Q: A phenylalanine sits on a helix of our target, a bacterial WD40 repeat-containing protein, possibly just one domain of it. How does the 86-residue minibinder meet that site?

Target: MSVFSPDGKTLASGSWDKTIKLWDITTGREIRTLQGHSSLVWSVSFSPDGKTLASGSDGHTIKLWDVTTGKEIHTLQGHSSSVWSVSFSPDGKTLASGSDDQTVILWNVNFDDLLVRGCDKVRAYLHNPSAKVSNSDRHLCDGISKK

Starting binder: DNQHAFQQRQRNLGKPRSDAQLAKDLQEIIAETKEAIKKKDMNLLQGLLTQLIDIINQVKDPGLGEGVLKWMTKILKALMELAAAQ

Backbone model:
């Protein structure tokens, strides 16, 4: 239920009161409380860059949080039972979640990467002069590429 | 309901499916996309785009493929507009 941030300066803990608490390791002070889950928090995980926290809940959802602001970034829905484990991949682009519904789901959690992947698939279609695509849409993916 | 349909498609990511099954998946995704755009639900739109990427990687029928590309474009546009609005 508790994990250190990658830089070792912050501890995240899931709580029975449905919140996640962030702690400053050097001072021992609570930095903030993350509220929004409707049920117990079973698992937390930091992204490799330390900027995002994922949390899995008995309420069947996963939430992503901005560590600096404490704001919920978004909620991942897909499990039909308690989410007892969440873990970021080493590159931070994938989140794995394990659930009592007897599944593991892999989520794309890097927004920019998802845009690149989507645009890689549609670019030829958008540029095809024979396709029924509006002029503004033909350029939708211009400038969207892997760096 | 939509949560169950979304979950089933999520479980099928990476698995081969016939064009008939992919067409059924696309119809469900279209309905959910319209609702997600109306509600400005960036989370759901990202999940639906992931599912369409999986479909376009395996679809064989060109007409179905064009339909998938059309709706991928609509989701990408919505995501970019919502991100710009912050």

A: Binder helices 3 and 4 lie against a largely hydrophobic stretch running from that residue, target Phe111, to Leu126. Every structure here is a computed model, and every effect on binding is predicted from those models, not measured.

Q: Each step mutates the best binder so far, the parent sequence. Do His4→Phe and Thr50→Val give a better, worse or equivalent binder?

A: Equivalent, by prediction, so the parent stays. Val50 in helix 3 rests on target Leu114, which threonine only grazed, but binder Ile53 loses target Gly118. Position 4 has no stable contact either way.

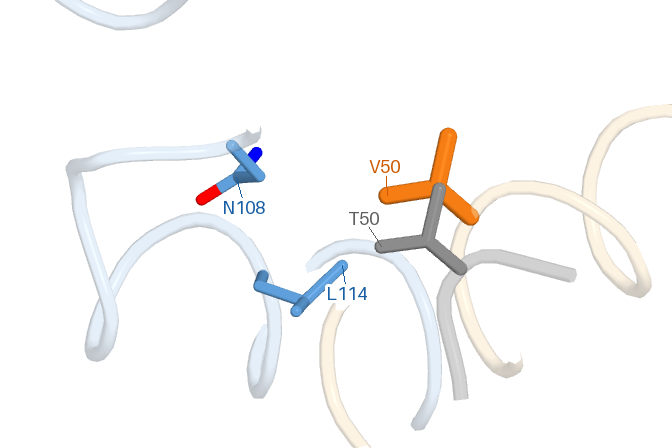
Thr50→Val beside target Asn108 and Leu114, with the old side chain gray, the new one orange and target residues blue. Dashes in these pictures mark polar contacts in a single prediction; the description keeps to bonds found in a majority of the models.

Q: Do Gln46→Ala and Ala83→Lys undermine what the parent does well?

A: No, the variant is predicted to keep pace, though it is not adopted. Ala46 gives up glutamine's packing against target Phe111 and Leu114. Lys83 in helix 4 trades target Phe111 for a salt bridge to Asp112, which may compensate.

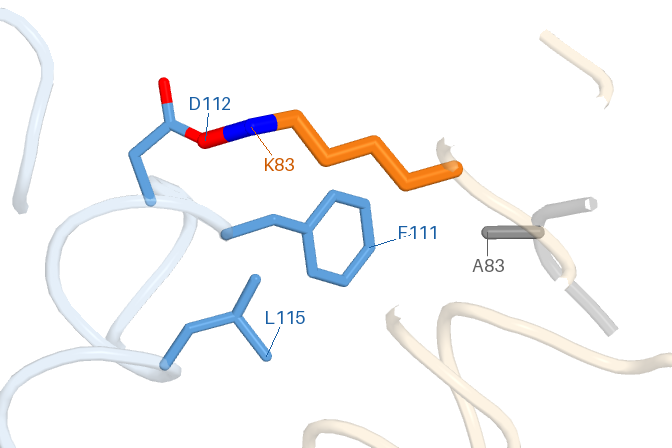
Ala83→Lys with target Phe111, Asp112 and Leu115.

Q: Are Asn43→Ser and Leu76→Tyr neutral for binding?

A: No, they are predicted to be detrimental. Ser43 only brushes target His74, where asparagine packed. Tyr76 in helix 4 hydrogen-bonds to the backbone of target Leu115 but loses Gly118 and Val122. Binder Leu79 and Met80 also lose packing, suggesting the ring is too bulky.

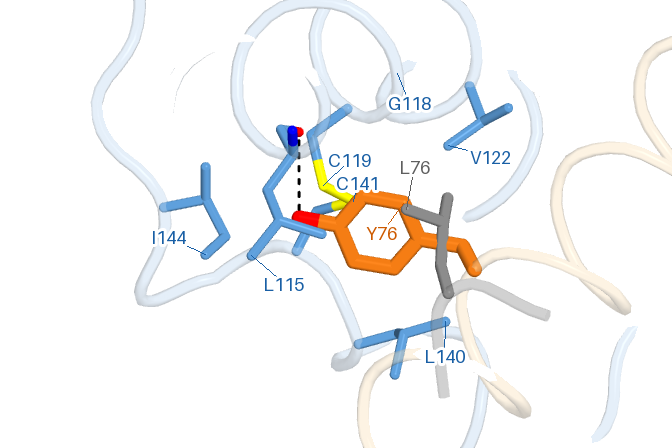
Leu76→Tyr among target Leu115, Gly118, Cys119, Val122 and Cys141.

Q: Are Asn43→Ser, Ile53→Trp and Ala83→Lys likely to harm binding?

A: No, they are predicted to be neutral, and the parent stays. Trp53 in helix 3 keeps target Arg117 and Gly118 and adds Leu114 and Lys121. Ser43 moves to target Leu76 and Gln77, and Lys83 leans on target Phe111. Binder Gln46, Ile56 and Leu79 lose contacts, perhaps cancelling the gains.

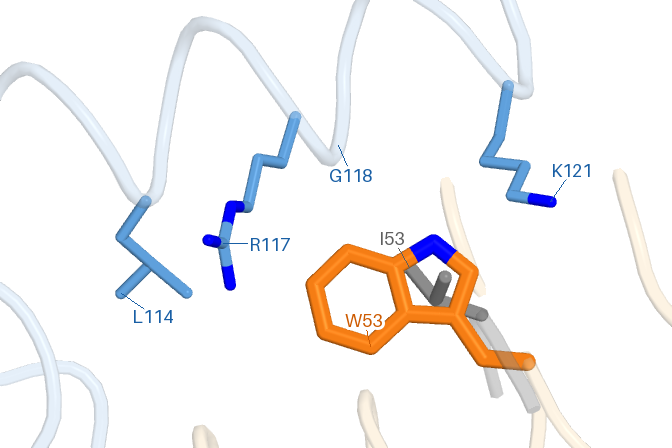
Ile53→Trp with target Leu114, Arg117, Gly118 and Lys121.

Q: Would Gln3→Phe, Ala31→Lys and Thr50→Ala make the binder better?

A: Probably not; predicted binding looks unchanged, and none is kept. In the opening loop, Phe3 replaces a hydrogen bond to target Gln77 with packing. Position 31 makes no lasting contact, and position 50 still only skims the target.

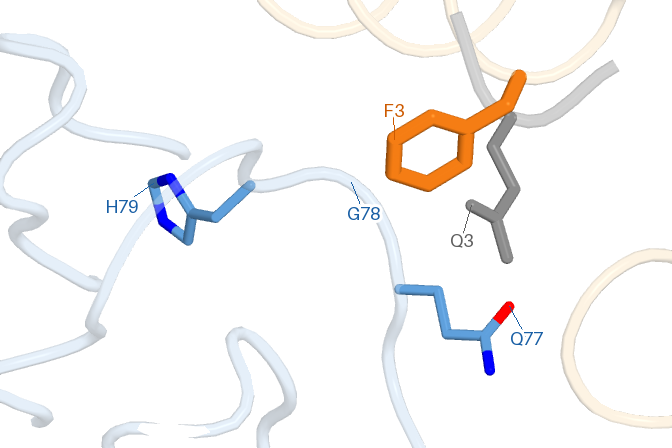
Gln3→Phe near target Gln77, Gly78 and His79.

Q: Evaluate Asn43→Asp, Gln46→Phe and Thr50→Glu: better, worse or equivalent?

A: A better binder by prediction, and the new parent sequence. Where asparagine simply packed against target His74, Asp43 hydrogen-bonds to it and to the backbone of target Thr75. Phe46 covers target Phe111 and Leu114 and adds Leu115, an oily patch suited to an aromatic ring. Glu50 settles against target Asn108 and Leu114. Binder Met42, Leu79 and Ala83 release target Phe111. These helix 3 mutations arrive together, so none earns sole credit.

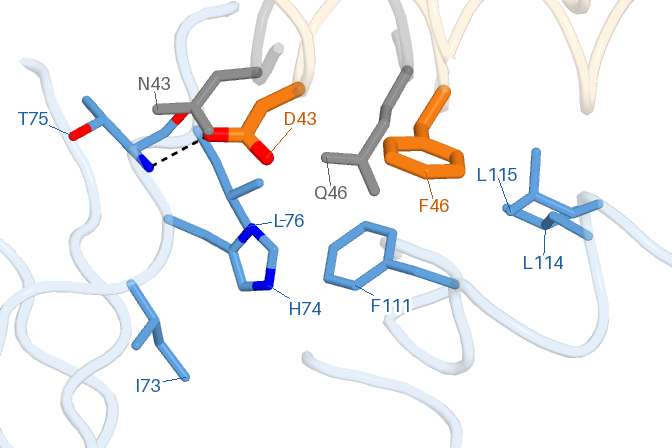
Asn43→Asp and Gln46→Phe with target His74, Thr75, Phe111, Leu114 and Leu115.

Q: Do Phe6→Gln and Leu69→Ile undermine this parent?

A: Yes, in the prediction they do. Helix 1 loses the aromatic packing of Phe6 against target Trp107. Ile69 in helix 4 retains target Val122 and Tyr125 and adds Lys121, but binder Glu66 slips off that tyrosine. Either mutation could be responsible.

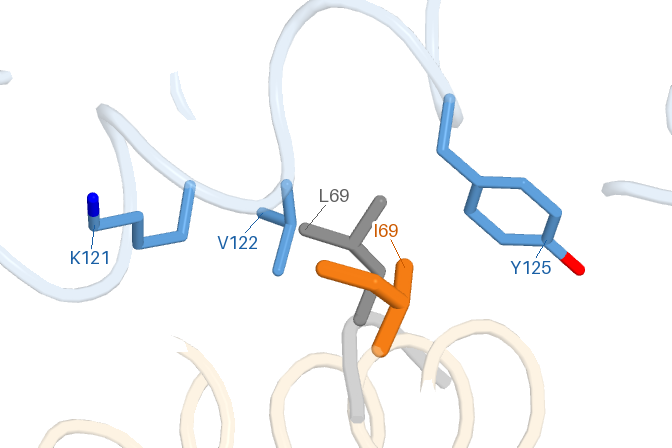
Leu69→Ile with target Lys121, Val122 and Tyr125.

Q: Is combining Gln7→Met, Leu69→Asn and Leu76→Gln a neutral change?

A: No, it is predicted to be severely detrimental. No reliable pose emerges, so the new contacts are unknown. In the parent, Leu69 covers target Val122 and Tyr125, and Leu76 nestles among target Leu115, Gly118, Cys119 and Val122. Polar amides are probably costly to bury there. Methionine also cannot reproduce Gln7's hydrogen bonds to target Gly78 and Asp101.

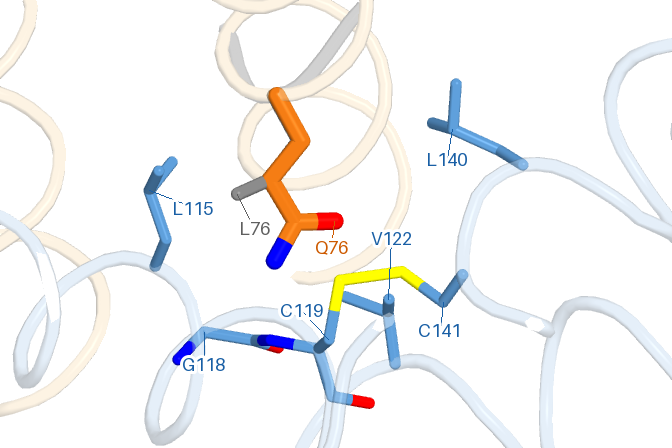
Leu76→Gln, laid onto the parent's pose, with target Leu115, Gly118, Cys119 and Val122.

Q: Are Gln3→Ser, Gln7→Phe and Leu69→Tyr likely to be harmful?

A: Yes, harm is predicted. Ser3 lets go of target Gly78 and Ser80. Phe7 lies against target Gly78, Ile105 and Trp107 but forfeits glutamine's hydrogen bonds. Tyr69, like isoleucine before it, adds target Lys121 while binder Glu66 loses target Tyr125.

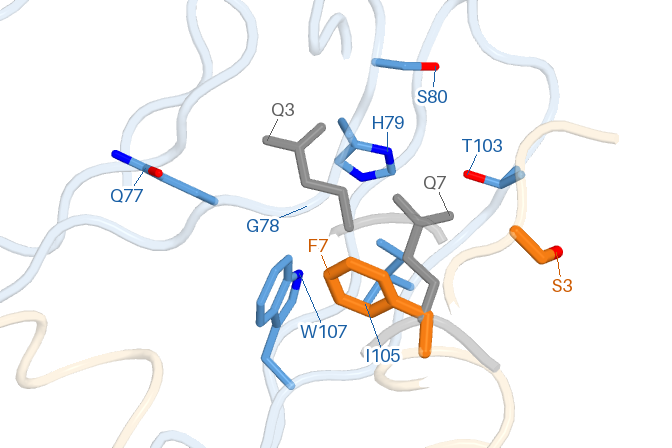
Gln7→Phe and Gln3→Ser with target Gly78, Ser80, Ile105 and Trp107.

Q: Would Glu50→Leu and Met72→Gln improve the binder?

A: Probably not; the prediction looks worse. Leu50 keeps target Leu114 but drops Asn108. Gln72 in helix 4 hydrogen-bonds to the backbone of target Gly118, yet packs only against Val122, where methionine also covered Gly118 and Lys121. The new bond may not repay the lost packing.

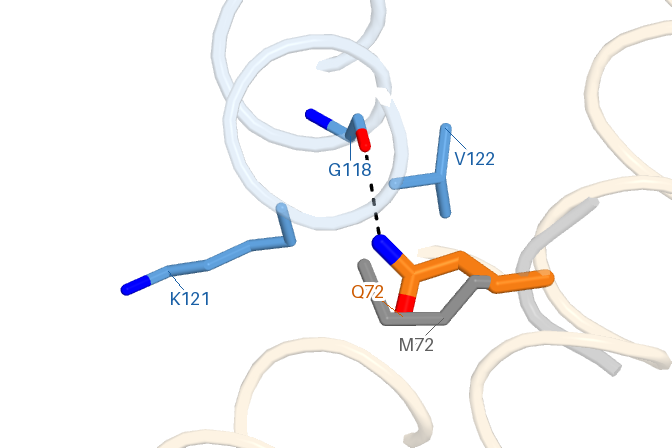
Met72→Gln with target Gly118, Lys121 and Val122.

Q: How do Asp43→Glu and Leu79→Arg compare: better, worse or equivalent?

A: Worse, as modelled. Glu43 keeps the hydrogen bond to target His74 but loses the one to Thr75's backbone, perhaps through its extra length. Arg79 abandons target Leu115, and binder Leu49 and Leu76 also shed hydrophobic contacts.

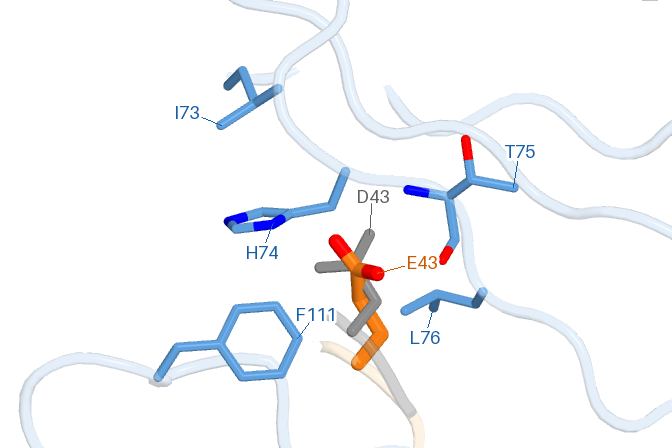
Asp43→Glu with target His74, Thr75, Leu76 and Phe111.

Q: Do Phe6→Lys, Asn57→Tyr and Lys77→Asn undermine the parent's strengths?

A: Yes, they are predicted to. Lys6 loses target Trp107, and Tyr57 exchanges a hydrogen bond to target Lys121 for packing. In helix 4, Asn77 still touches target Leu140, but the salt bridge to target Asp137 becomes a plain hydrogen bond. Each loss could contribute.

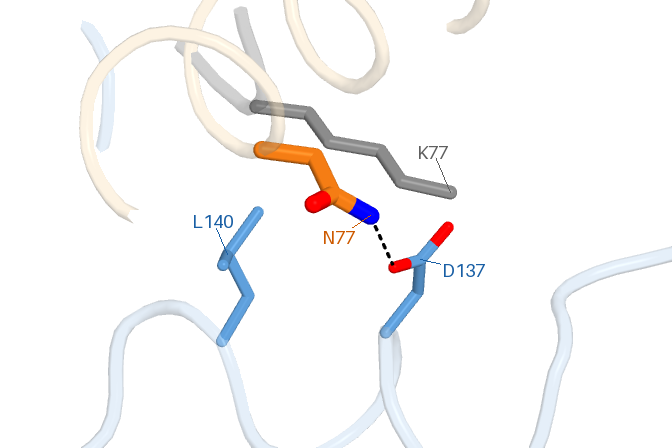
Lys77→Asn with target Asp137 and Leu140.

Q: Are Gln10→Glu, Phe46→Arg and Ile53→Trp neutral?

A: No, the computed effect is detrimental, and the pose shifts. Glu10 loses a hydrogen bond to the backbone of target Leu106. Arg46 gains one to the backbone of target Asn108 but leaves Leu115, and its charge may suit that oily patch poorly. Trp53 adds target Lys121 and binder Glu50 pairs with target Arg117, apparently without making up the difference.

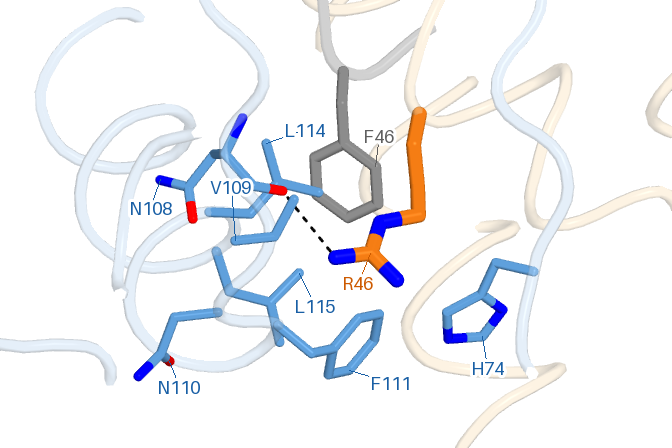
Phe46→Arg with target Asn108, Phe111, Leu114 and Leu115.

Q: Are His4→Trp and Leu49→Gln likely to hurt binding?

A: Yes, they are expected to hurt. Trp4 finds no stable partner, though histidine had little to lose. Gln49 in helix 3 only grazes target Leu114, where leucine packed, and binder Met72 loses target Gly118. Reduced hydrophobic cover is a plausible cause.

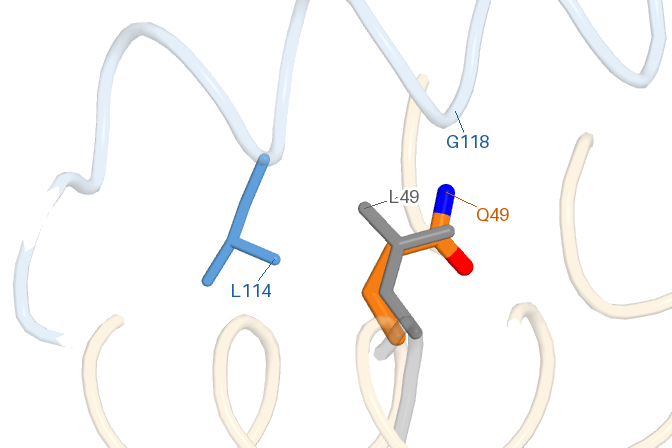
Leu49→Gln with target Leu114 and Gly118.

Q: Would Leu69→Val and Leu79→Asp make it better?

A: Probably not; modelled binding looks worse. Val69 still reaches target Val122 and Tyr125, whereas Asp79 loses target Leu115. Both charges tried at position 79 lose that contact, suggesting a nonpolar preference, though neither is tested alone.

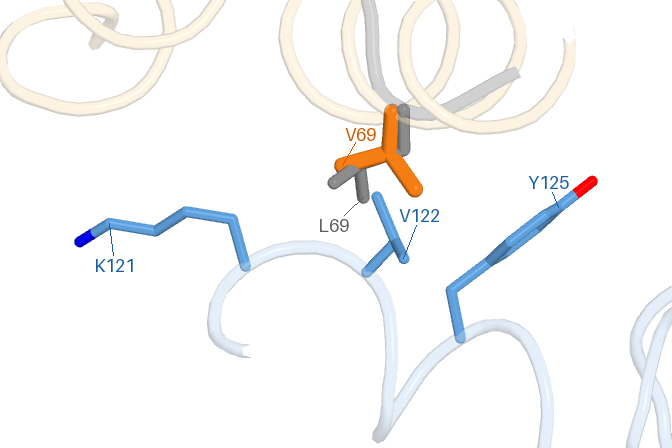
Leu69→Val with target Lys121, Val122 and Tyr125.

Q: Evaluate Gln3→Phe with Gln27→Lys: better, worse or equivalent?

A: Better by prediction, so both enter the parent sequence. Phe3 lies against target Gln77 and Gly78, where glutamine met Gly78 and Ser80, and binder Gln7 shifts its packing from target Gly78 to Thr103. Position 27 in helix 2 has no stable contact before or after. Phe3 appeared earlier in a neutral step with different companions and another parent, so the contacts do not fully explain this gain.

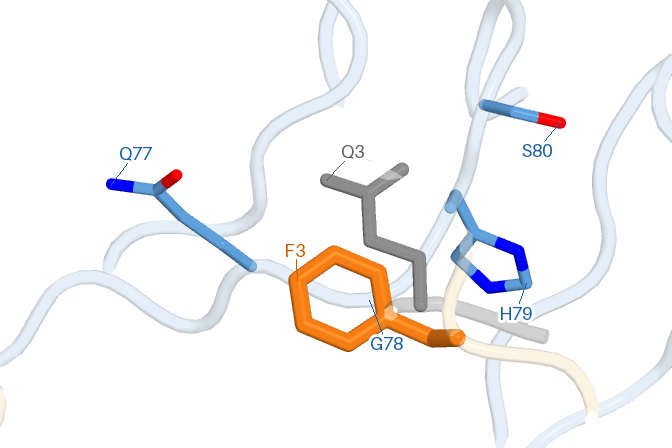
Gln3→Phe with target Gln77, Gly78, His79 and Ser80.

Q: Do Arg11→Gly, Ile56→Glu and Asn57→Glu undermine that parent?

A: Yes, according to the prediction. In helix 3, Ile56 packed against target Lys121 and Asn57 hydrogen-bonded to it. Both glutamates now form salt bridges with it, and Glu57 also pairs with target Arg117, so the contacts leave the decline unexplained. Arg11 hardly touched the target, but glycine may destabilize helix 1.

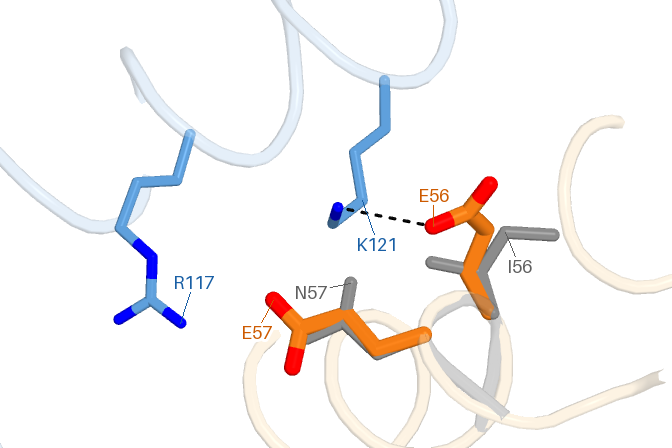
Asn57→Glu and Ile56→Glu with target Arg117 and Lys121, the old binder laid onto the new pose.

Q: Are Arg11→Ala, Glu50→Gln and Lys77→Glu neutral for binding?

A: No, they are predicted to be strongly detrimental. Glu77 puts a negative charge beside target Asp137, turning a salt bridge into likely repulsion, the most plausible cause. Gln50 keeps its packing but loses the parent's hydrogen bond to target Asn108. Ala11 makes no lasting contact, and binder Phe3 leaves target Gln77.

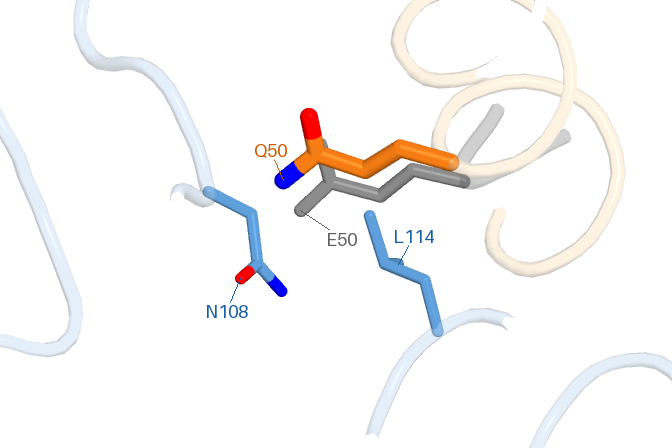
Glu50→Gln with target Asn108 and Leu114.

Q: Which design comes out best overall?

A: The one carrying Gln3→Phe, Gln27→Lys, Asn43→Asp, Gln46→Phe and Thr50→Glu. It is predicted to bind better than the start, with a confidently modelled interface.

Final binder: DNFHAFQQRQRNLGKPRSDAQLAKDLKEIIAETKEAIKKKDMDLLFGLLEQLIDIINQVKDPGLGEGVLKWMTKILKALMELAAAQ

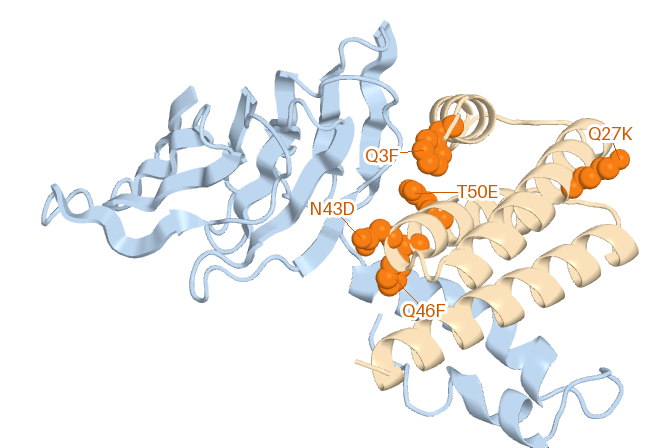
The final complex, with the target pale blue, the binder pale orange and side chains that differ from the start as orange spheres.

Q: What does this target want from a binder?

A: The predictions favor a hydrophobic face along the target's Phe111 to Tyr125 stretch, formed by binder Phe46, Leu49, Ile53, Leu69, Met72, Leu76 and Leu79. Around it they favor well-placed polar groups: a short acid at 43 for target His74 and Thr75, glutamate at 50 for target Asn108, lysine at 77 for target Asp137, and glutamines at 7 and 10 for the target's backbone. Phenylalanines at 3 and 6 also look worth keeping.

They disfavor polar or charged residues on the hydrophobic face, tyrosine at 76 and an acid facing target Asp137, and extra salt bridges guarantee no gain. Because every step combines mutations, each preference remains an inference.